# Mutating a minibinder against an HTH luxR-type domain-containing protein

The target is an HTH luxR-type domain-containing protein from Marixanthomonas.

Target sequence: MNIYTKLTTLLEEAKEHSFQLNTSETITVLDALKHISENKKILDKAIYHALVLKQQSPKVKNLTRRETQIFNLVGNGFRSKEIALMLSISQATVCTHRKNIIKKLNITGSRQLQSLAYKYTENKAINPLPTKNTQ

Starting binder: NELREAASRAMDSVIRQVRELIAYINSNGFSPRLRTLLERILEALEELRAFQDRAIRDGDDDEIERIYRFLHEVEERIVRIFADPANQ

Co-folded model of the target and the binder:
Amino acid sequence: MNIYTKLTTLLEEAKEHSFQLNTSETITVLDALKHISENKKILDKAIYHALVLKQQSPKVKNLTRRETQIFNLVGNGFRSKEIALMLSISQATVCTHRKNIIKKLNITGSRQLQSLAYKYTENKAINPLPTKNTQ
Amino acid sequence: NELREAASRAMDSVIRQVRELIAYINSNGFSPRLRTLLERILEALEELRAFQDRAIRDGDDDEIERIYRFLHEVEERIVRIFADPANQ
């Protein structure tokens, strides 16, 4: 087997194993790839999308699925334009979801939304609220 | 010459990228299977570097150009392993 075929085969095996990566593993590799790729914007978005999936919190159960995605993206520092692009929806739709999140969380605006969402993405700073079950 | 220098820079860059990936995986407790595959890729890249060094000594510009183009393919495929939308 020549060296070109050997490398190509190894790269295909690595691609197959990447489909079995969990979210944490994906984030780690995507972060490493920021030093490699000339197209850092695509990698930045992929990394932040994976971070959002990893840090979903059950505490905000009153949020819809879409609202939870947007809440997590806000906590990772994405702006409404970026969120719209990542979720393939309009900026107007993102703004509507943000207003609904603000209302459901009983907070007074975008500043408090960012602060609360940041706490949820920190994971360490959001100790699970004392739950009724103490296991 | 310019081709030789570009090919050498591309080889160094790809090898460095793979080493950094392996280091990230080791530091973060990543999948042993993927780590092993990346280590095998690194070993094969060192073999390709030796082949490149031989092509340079022999003045085989056709092979140097082939290696150079292949290294760009390798870089793109490494990125696509993890950034491909199908992985999400």

All structures and changes in binding described here are computed predictions, and none has been checked by experiment.

1. Q17M, in the binder's first helix, leaves the ranking essentially unchanged. The glutamine rests against target I36, and the methionine keeps that contact while also reaching L33. A flexible, nonpolar side chain is a reasonable partner for these hydrophobic residues, but in this sequence it brings no clear advantage. The starting design remains the running best.

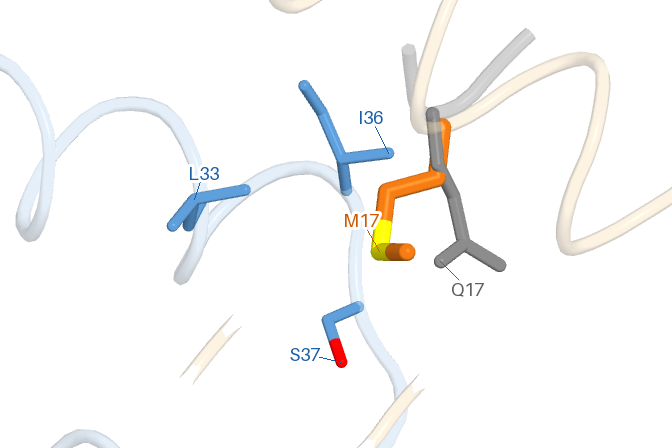
Q17M beside target L33, I36 and S37, with the old side chain in gray, the new one in orange and the target's residues in blue. The close-ups each come from a single predicted structure, whose polar contacts are dashed; only those that persist from model to model count as bonds in the text.

2. With F70L and I81T together in helix 3, the design ranks lower. Binder F70 lies against target Y4 and L7, while I81 meets target A14 and K15 and makes a backbone hydrogen bond to S18. Both replacements are smaller and may fill the interface less well, but the variant has no reliable placement on the target, and neither mutation can be singled out.

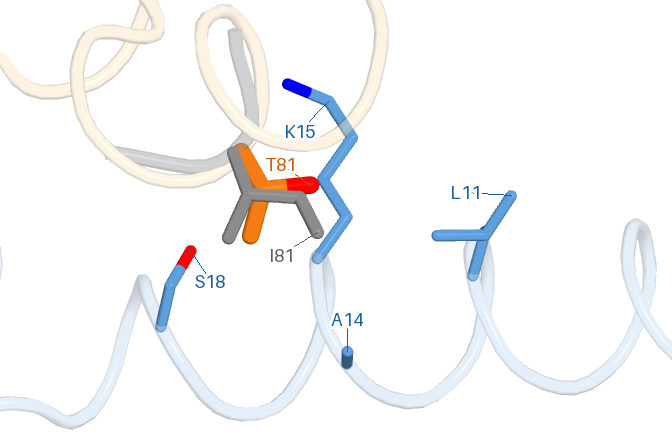
I81T overlaid on the earlier design's pose, with target L11, A14, K15 and S18.

3. S13R in helix 1 comes with L37V in helix 2, and the modelled interface improves. The serine has no steady partner, whereas the long, positive arginine forms a salt bridge with target E38. The valine keeps the leucine's contacts with target E13 and A14 and trades H17 for L10, while binder L34 picks up H17. The new charge pair, the repacking or both could explain the gain. Both mutations are carried forward in the new running best.

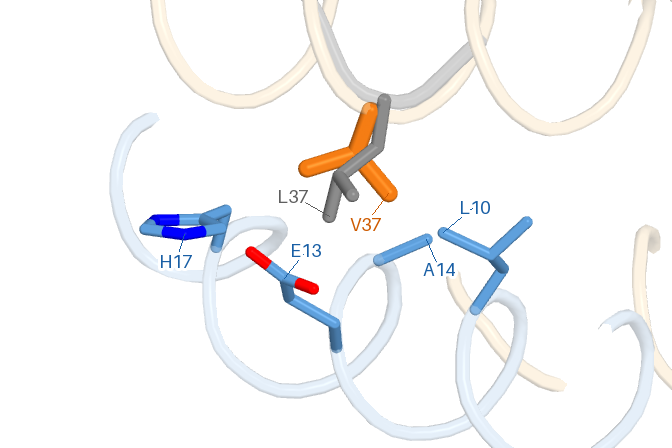
L37V among target L10, E13, A14 and H17.

4. E63L, in helix 3, ranks far lower than the new running best. The glutamate makes a hydrogen bond to target Y4, which a leucine side chain cannot do. Losing that bond is a plausible cause, although the variant's position is too uncertain to show what the leucine does instead.

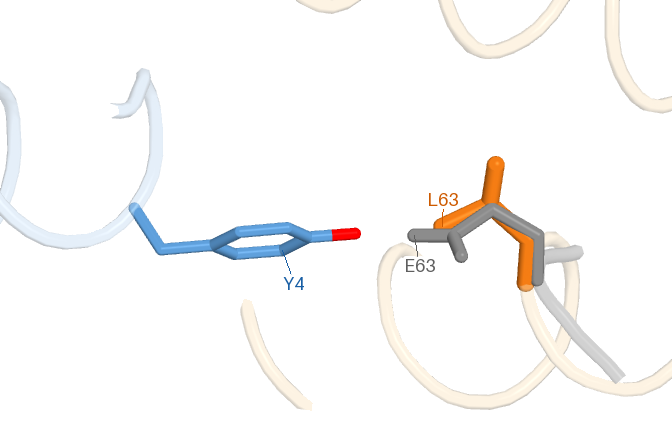
E63L and target Y4, shown in the earlier design's pose.

5. The modelled interface deteriorates sharply with V79N. In the running best, this helix 3 valine nestles against target I42 and L43. Asparagine is similar in size, but its amide needs hydrogen-bond partners that those side chains cannot supply. No dependable complex emerges, which suggests that this patch needs a nonpolar partner.

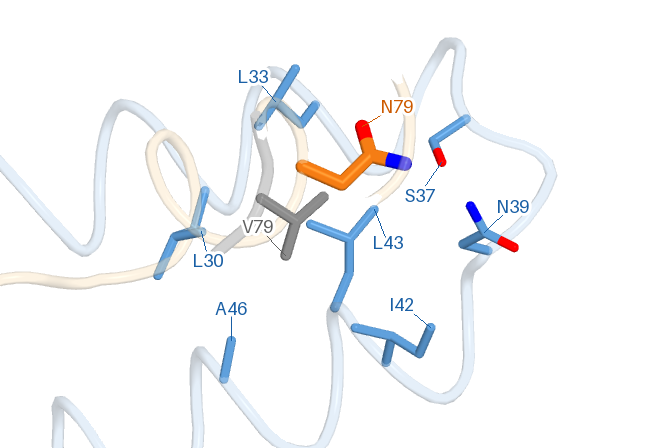
V79N superimposed on the earlier pose, near target residues including N39, I42 and L43.

6. Combining E47K and E63M ranks the design much lower. Binder E47, in helix 2, touches target I3 and forms a salt bridge with K6, so a lysine would turn attraction into repulsion. Methionine at 63, meanwhile, removes the carboxylate that bonds to target Y4. Either could be costly, and the prediction gives no trustworthy arrangement in which to examine them.

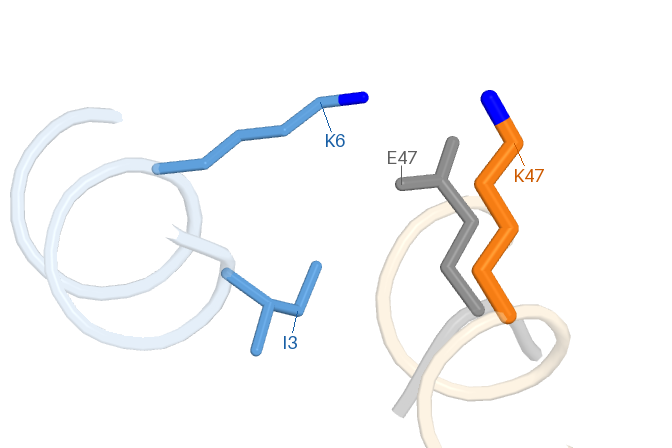
E47K placed on the earlier pose, next to target I3 and K6.

7. F82Y adds a hydroxyl to a ring in helix 3, and the design ranks far lower. The phenylalanine sits among target L21, V29 and L30, an entirely hydrophobic group. The hydroxyl may crowd this site or be buried without a partner. Both explanations are inferences, since the tyrosine variant cannot be positioned with confidence.

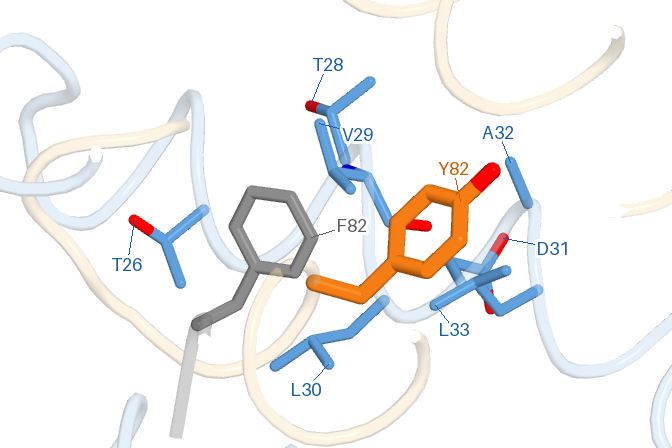
F82Y overlaid on the earlier pose, with target residues including T26, V29, L30 and L33.

8. E75K and I81Y, both in helix 3, make the modelled interface deteriorate severely. Binder E75 only grazes the target loop of S37, E38 and N39, whereas I81 fits against target A14 and K15. A bulky tyrosine might not fit in the isoleucine's place, but the charge reversal could matter too. The new contacts are too uncertain to decide between them.

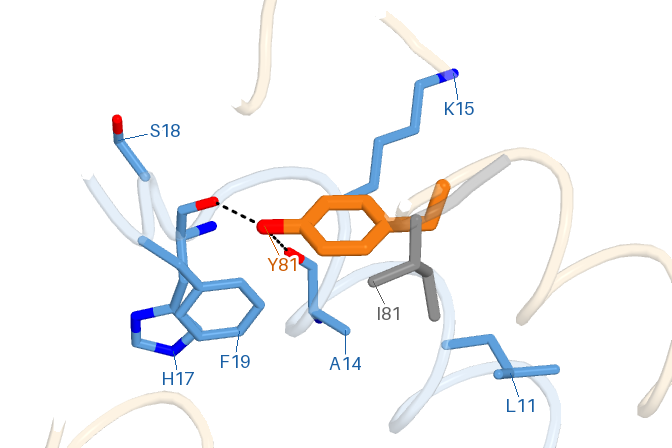
I81Y with target L11, A14, K15, H17, S18 and F19.

9. E63S ranks far below the running best. Serine can form hydrogen bonds, but it is uncharged and much shorter than glutamate, so it may fall short of target Y4. The variant finds no convincing position, and simply keeping this residue polar appears insufficient.

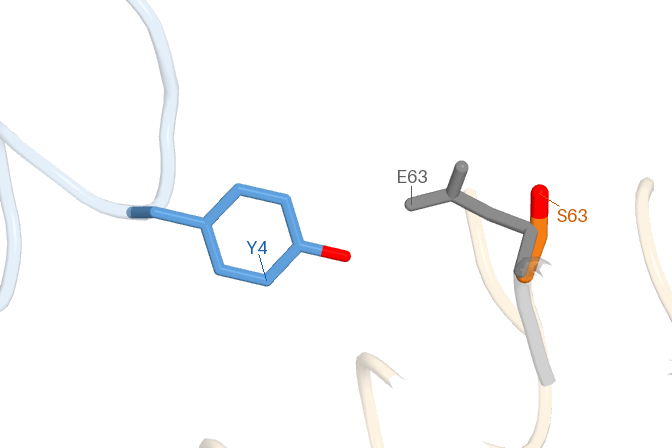
E63S set into the earlier pose beside target Y4.

10. With E63Q, the modelled interface again deteriorates greatly. Glutamine has nearly the reach and shape of glutamate and can also form hydrogen bonds, yet the binder's placement becomes unreliable. Taken with the leucine and serine results, this points to the charged carboxylate itself, perhaps because it is a better acceptor for the hydroxyl of target Y4.

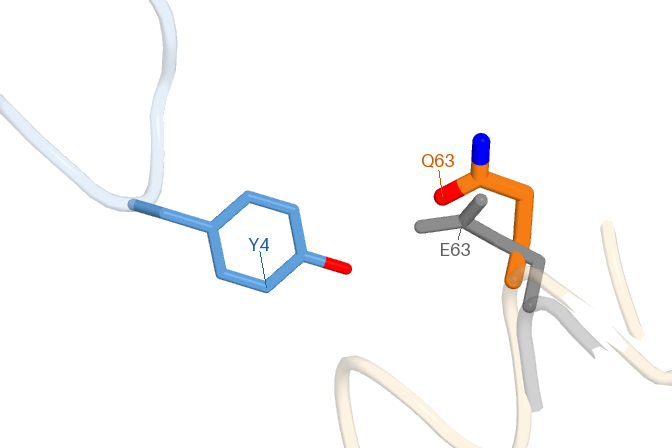
Target Y4 and the E63Q mutation, drawn on the earlier pose.

11. R77V, in helix 3, ranks much lower. The arginine both lies along target L11 and forms a salt bridge with E12. Valine has no charge and far less reach, so it probably cannot serve both the nonpolar and the acidic neighbor. Its actual contacts are left unresolved.

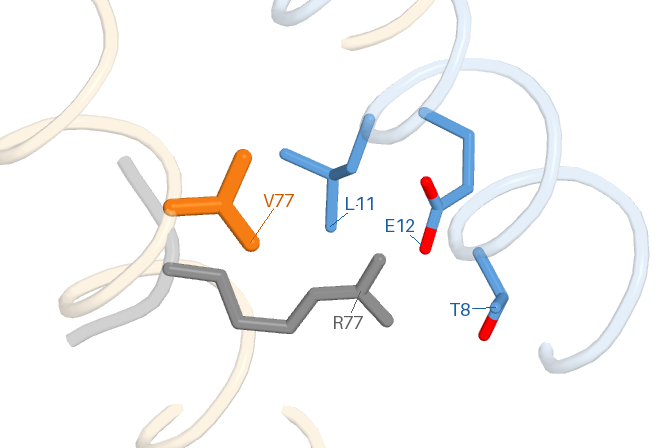
R77V superimposed on the earlier pose, with target T8, L11 and E12.

12. Introducing I41H into helix 2 causes a large deterioration in the modelled interface. The isoleucine meets target L10 and L11 on the hydrophobic face of a helix. Histidine's flat, polar ring is likely a poor substitute for a branched hydrocarbon there, and the variant yields no well-defined complex.

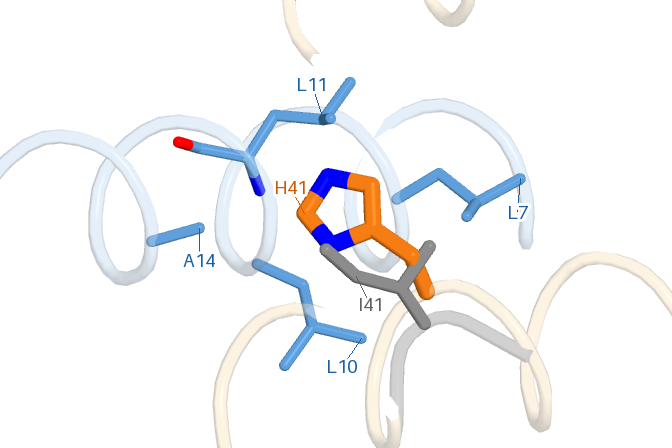
I41H in the earlier pose, among target L7, L10, L11 and A14.

13. The pair Y24I and E47Y ranks far lower. Binder Y24, in helix 1, contacts target A32, and isoleucine would shorten its reach. Tyrosine at 47 might still cover target I3, but it cannot replace the salt bridge to K6. This is another setback involving E47, though again a second mutation and an uncertain placement keep the cause open.

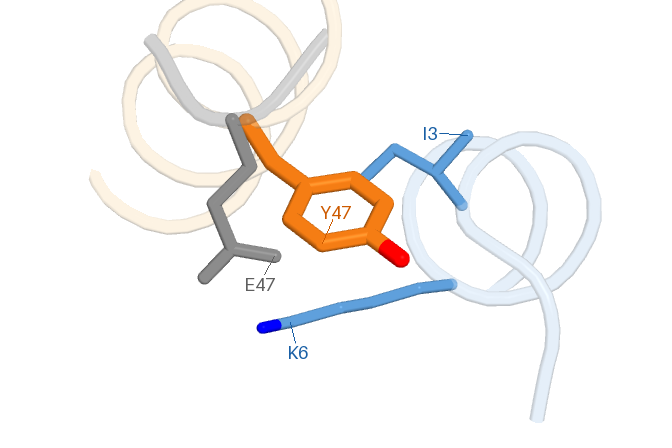
E47Y laid over the earlier pose, alongside target I3 and K6.

14. When E20K accompanies E63A, the modelled interface deteriorates steeply. Binder E20 leans on target I36 from helix 1, and alanine at 63 has no group to bond with target Y4. Neither new side chain can be located reliably. The single mutations at 63 suggest that E63A could be enough to explain the drop, so the trial says little about E20K.

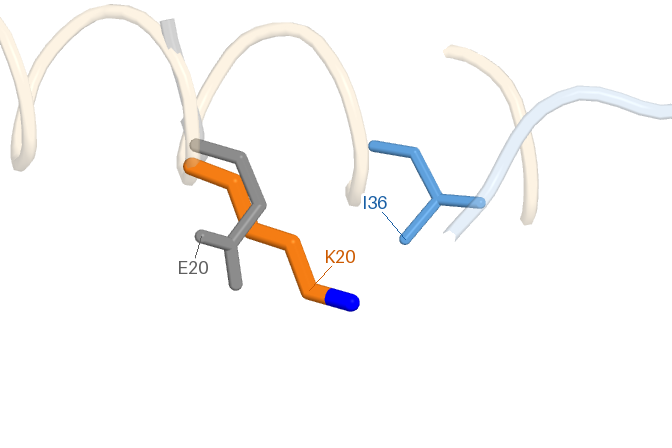
E20K near target I36, using the earlier design's pose.

15. L48E, in helix 2, ranks far beneath the running best. The leucine covers target I3 and L7. A glutamate in the same place would have to shed water without gaining a compensating charge from either residue, which may be why the prediction settles on no clear binding arrangement.

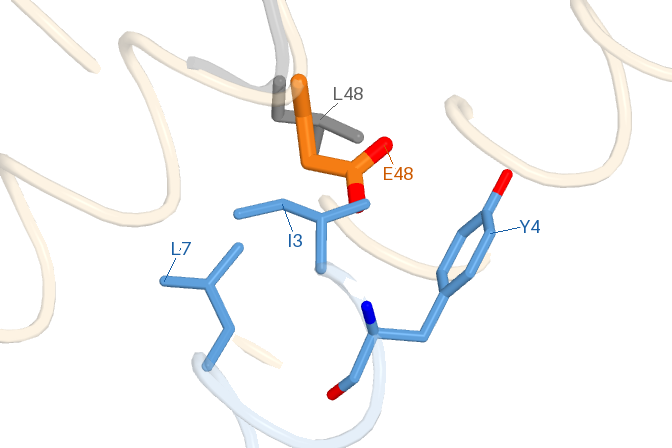
L48E overlaid on the earlier pose, with target I3, Y4 and L7.

16. With L34V in helix 2 and E76D in helix 3, the modelled interface deteriorates. Binder L34 spans target A14, H17 and L21, and the shorter valine retains only L21. Residue 76 brushes target N39 and I42 in either form. Elsewhere, binder F30, V37 and I41 lose touch with target L21, E13 and L10, respectively, while binder F51 gains target I3 and binder V74 gains target L7. Thinner packing around position 34 seems the likelier cause, though the trial does not isolate it.

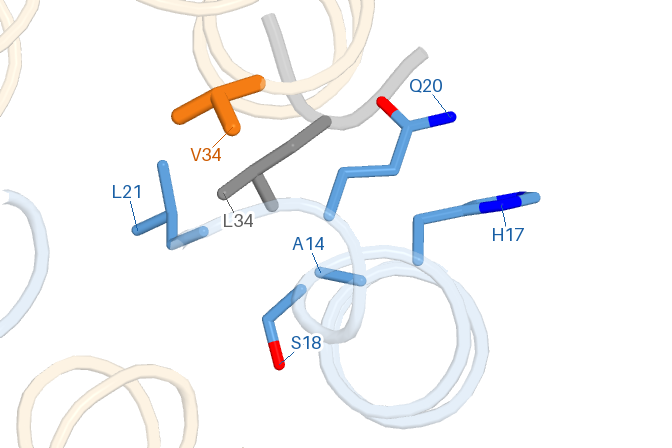
L34V beside target A14, H17, S18, Q20 and L21.

17. L45R plus D84A ranks much lower. In helix 2, the first mutation puts a charge where leucine meets target L7. In helix 3, the second removes the aspartate that forms a salt bridge with target K15. Each seems to work against the local chemistry, but their shares cannot be separated, and the variant's contacts are not reliably predicted.

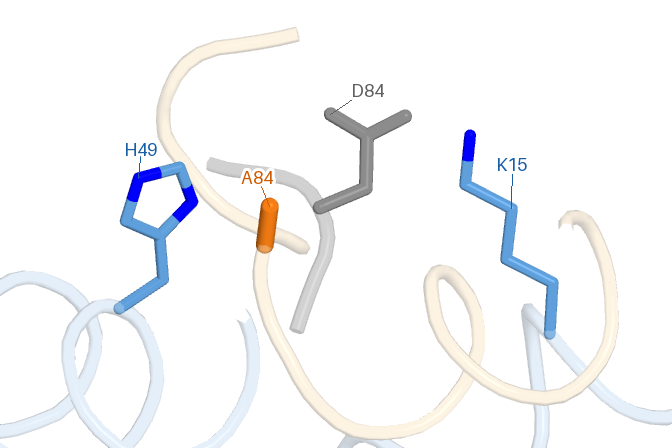
D84A with target K15 and H49.

18. The design carrying R13M and R77I ranks lower. Methionine 13 lies against target S37 and E38, isoleucine 77 keeps target L11, and binder I81 now reaches L11 too. The salt bridges to target E38 and E12, however, are both gone. The added packing apparently does not make up for removing these charge pairs together.

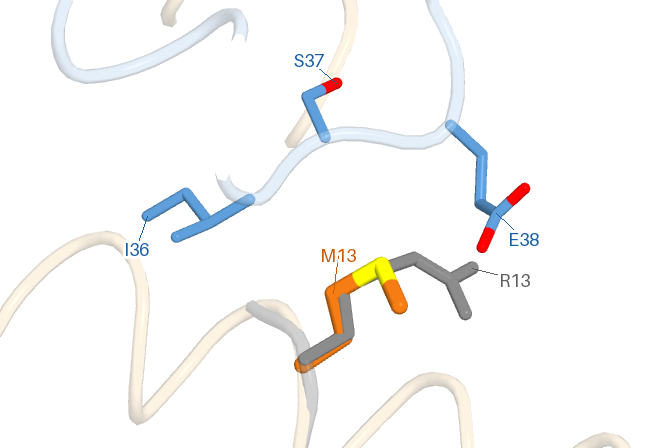
R13M next to target I36, S37 and E38.

19. Q17M is tried again, now on the running best with S13R and L37V, and it ranks far higher. Here the glutamine already touches target L33 and I36, and methionine keeps both while extending to S37. Binder R13 gains target I36, and binder E75 gains S37. Binder Y24 shifts from target A32 to V29, and binder L34 loses target L21. Methionine may help its neighbors settle around target I36 and the adjoining loop. Since the same mutation makes no clear difference in trial 1, its benefit appears to depend on S13R, L37V or both. It is carried forward.

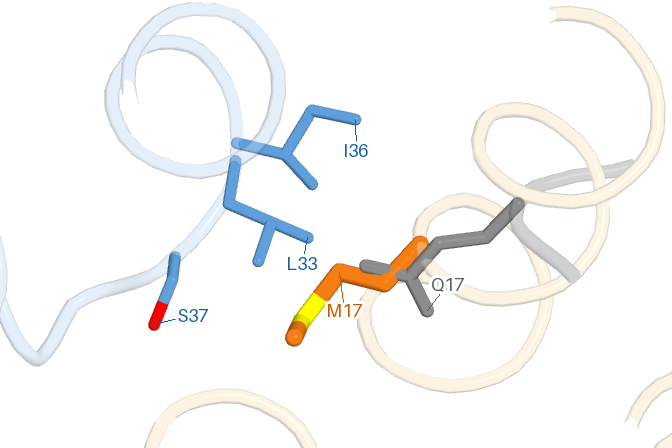
Q17M with target L33, I36 and S37.

The best design overall carries S13R, Q17M and L37V. It ranks far higher than the start, and its interface is predicted with confidence.

Final binder: NELREAASRAMDRVIRMVRELIAYINSNGFSPRLRTVLERILEALEELRAFQDRAIRDGDDDEIERIYRFLHEVEERIVRIFADPANQ

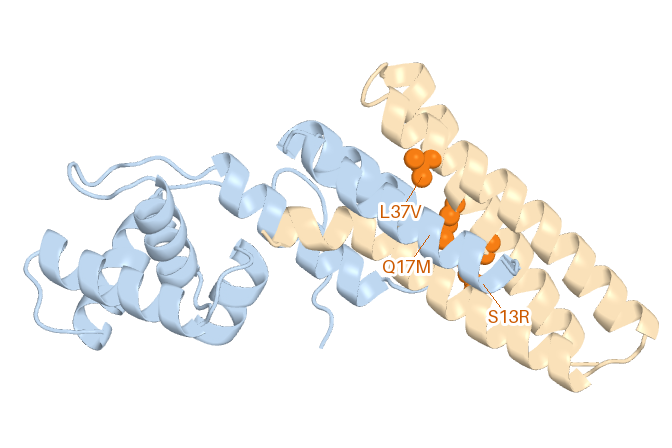
The whole final complex, with the target in pale blue, the binder in pale orange and the side chains that differ from the start as orange spheres.

Against this target, the predictions favor a broad nonpolar surface of well-matched side chains. Single mutations support keeping binder I41 against target L10 and L11, L48 against I3 and L7, V79 against I42 and L43, and F82 against L21, V29 and L30. Binder L34, V37, L45, F70 and I81 extend that surface, though the evidence for them comes from paired mutations. At binder position 17, methionine is favored beside target L33, I36 and S37 once R13 and V37 are present.

Around that surface, the predictions favor specific charged residues. The clearest are binder E63, bonded to target Y4, where even glutamine is no substitute, and binder R77, paired with target E12. Binder R13, E47 and D84 form salt bridges with target E38, K6 and K15, respectively, although none is tested alone. The changes to avoid are polar or charged groups on the hydrophobic patches and the removal or reversal of these matched charges. A mutation that makes no difference at first can be worth another try after the rest of the interface has changed.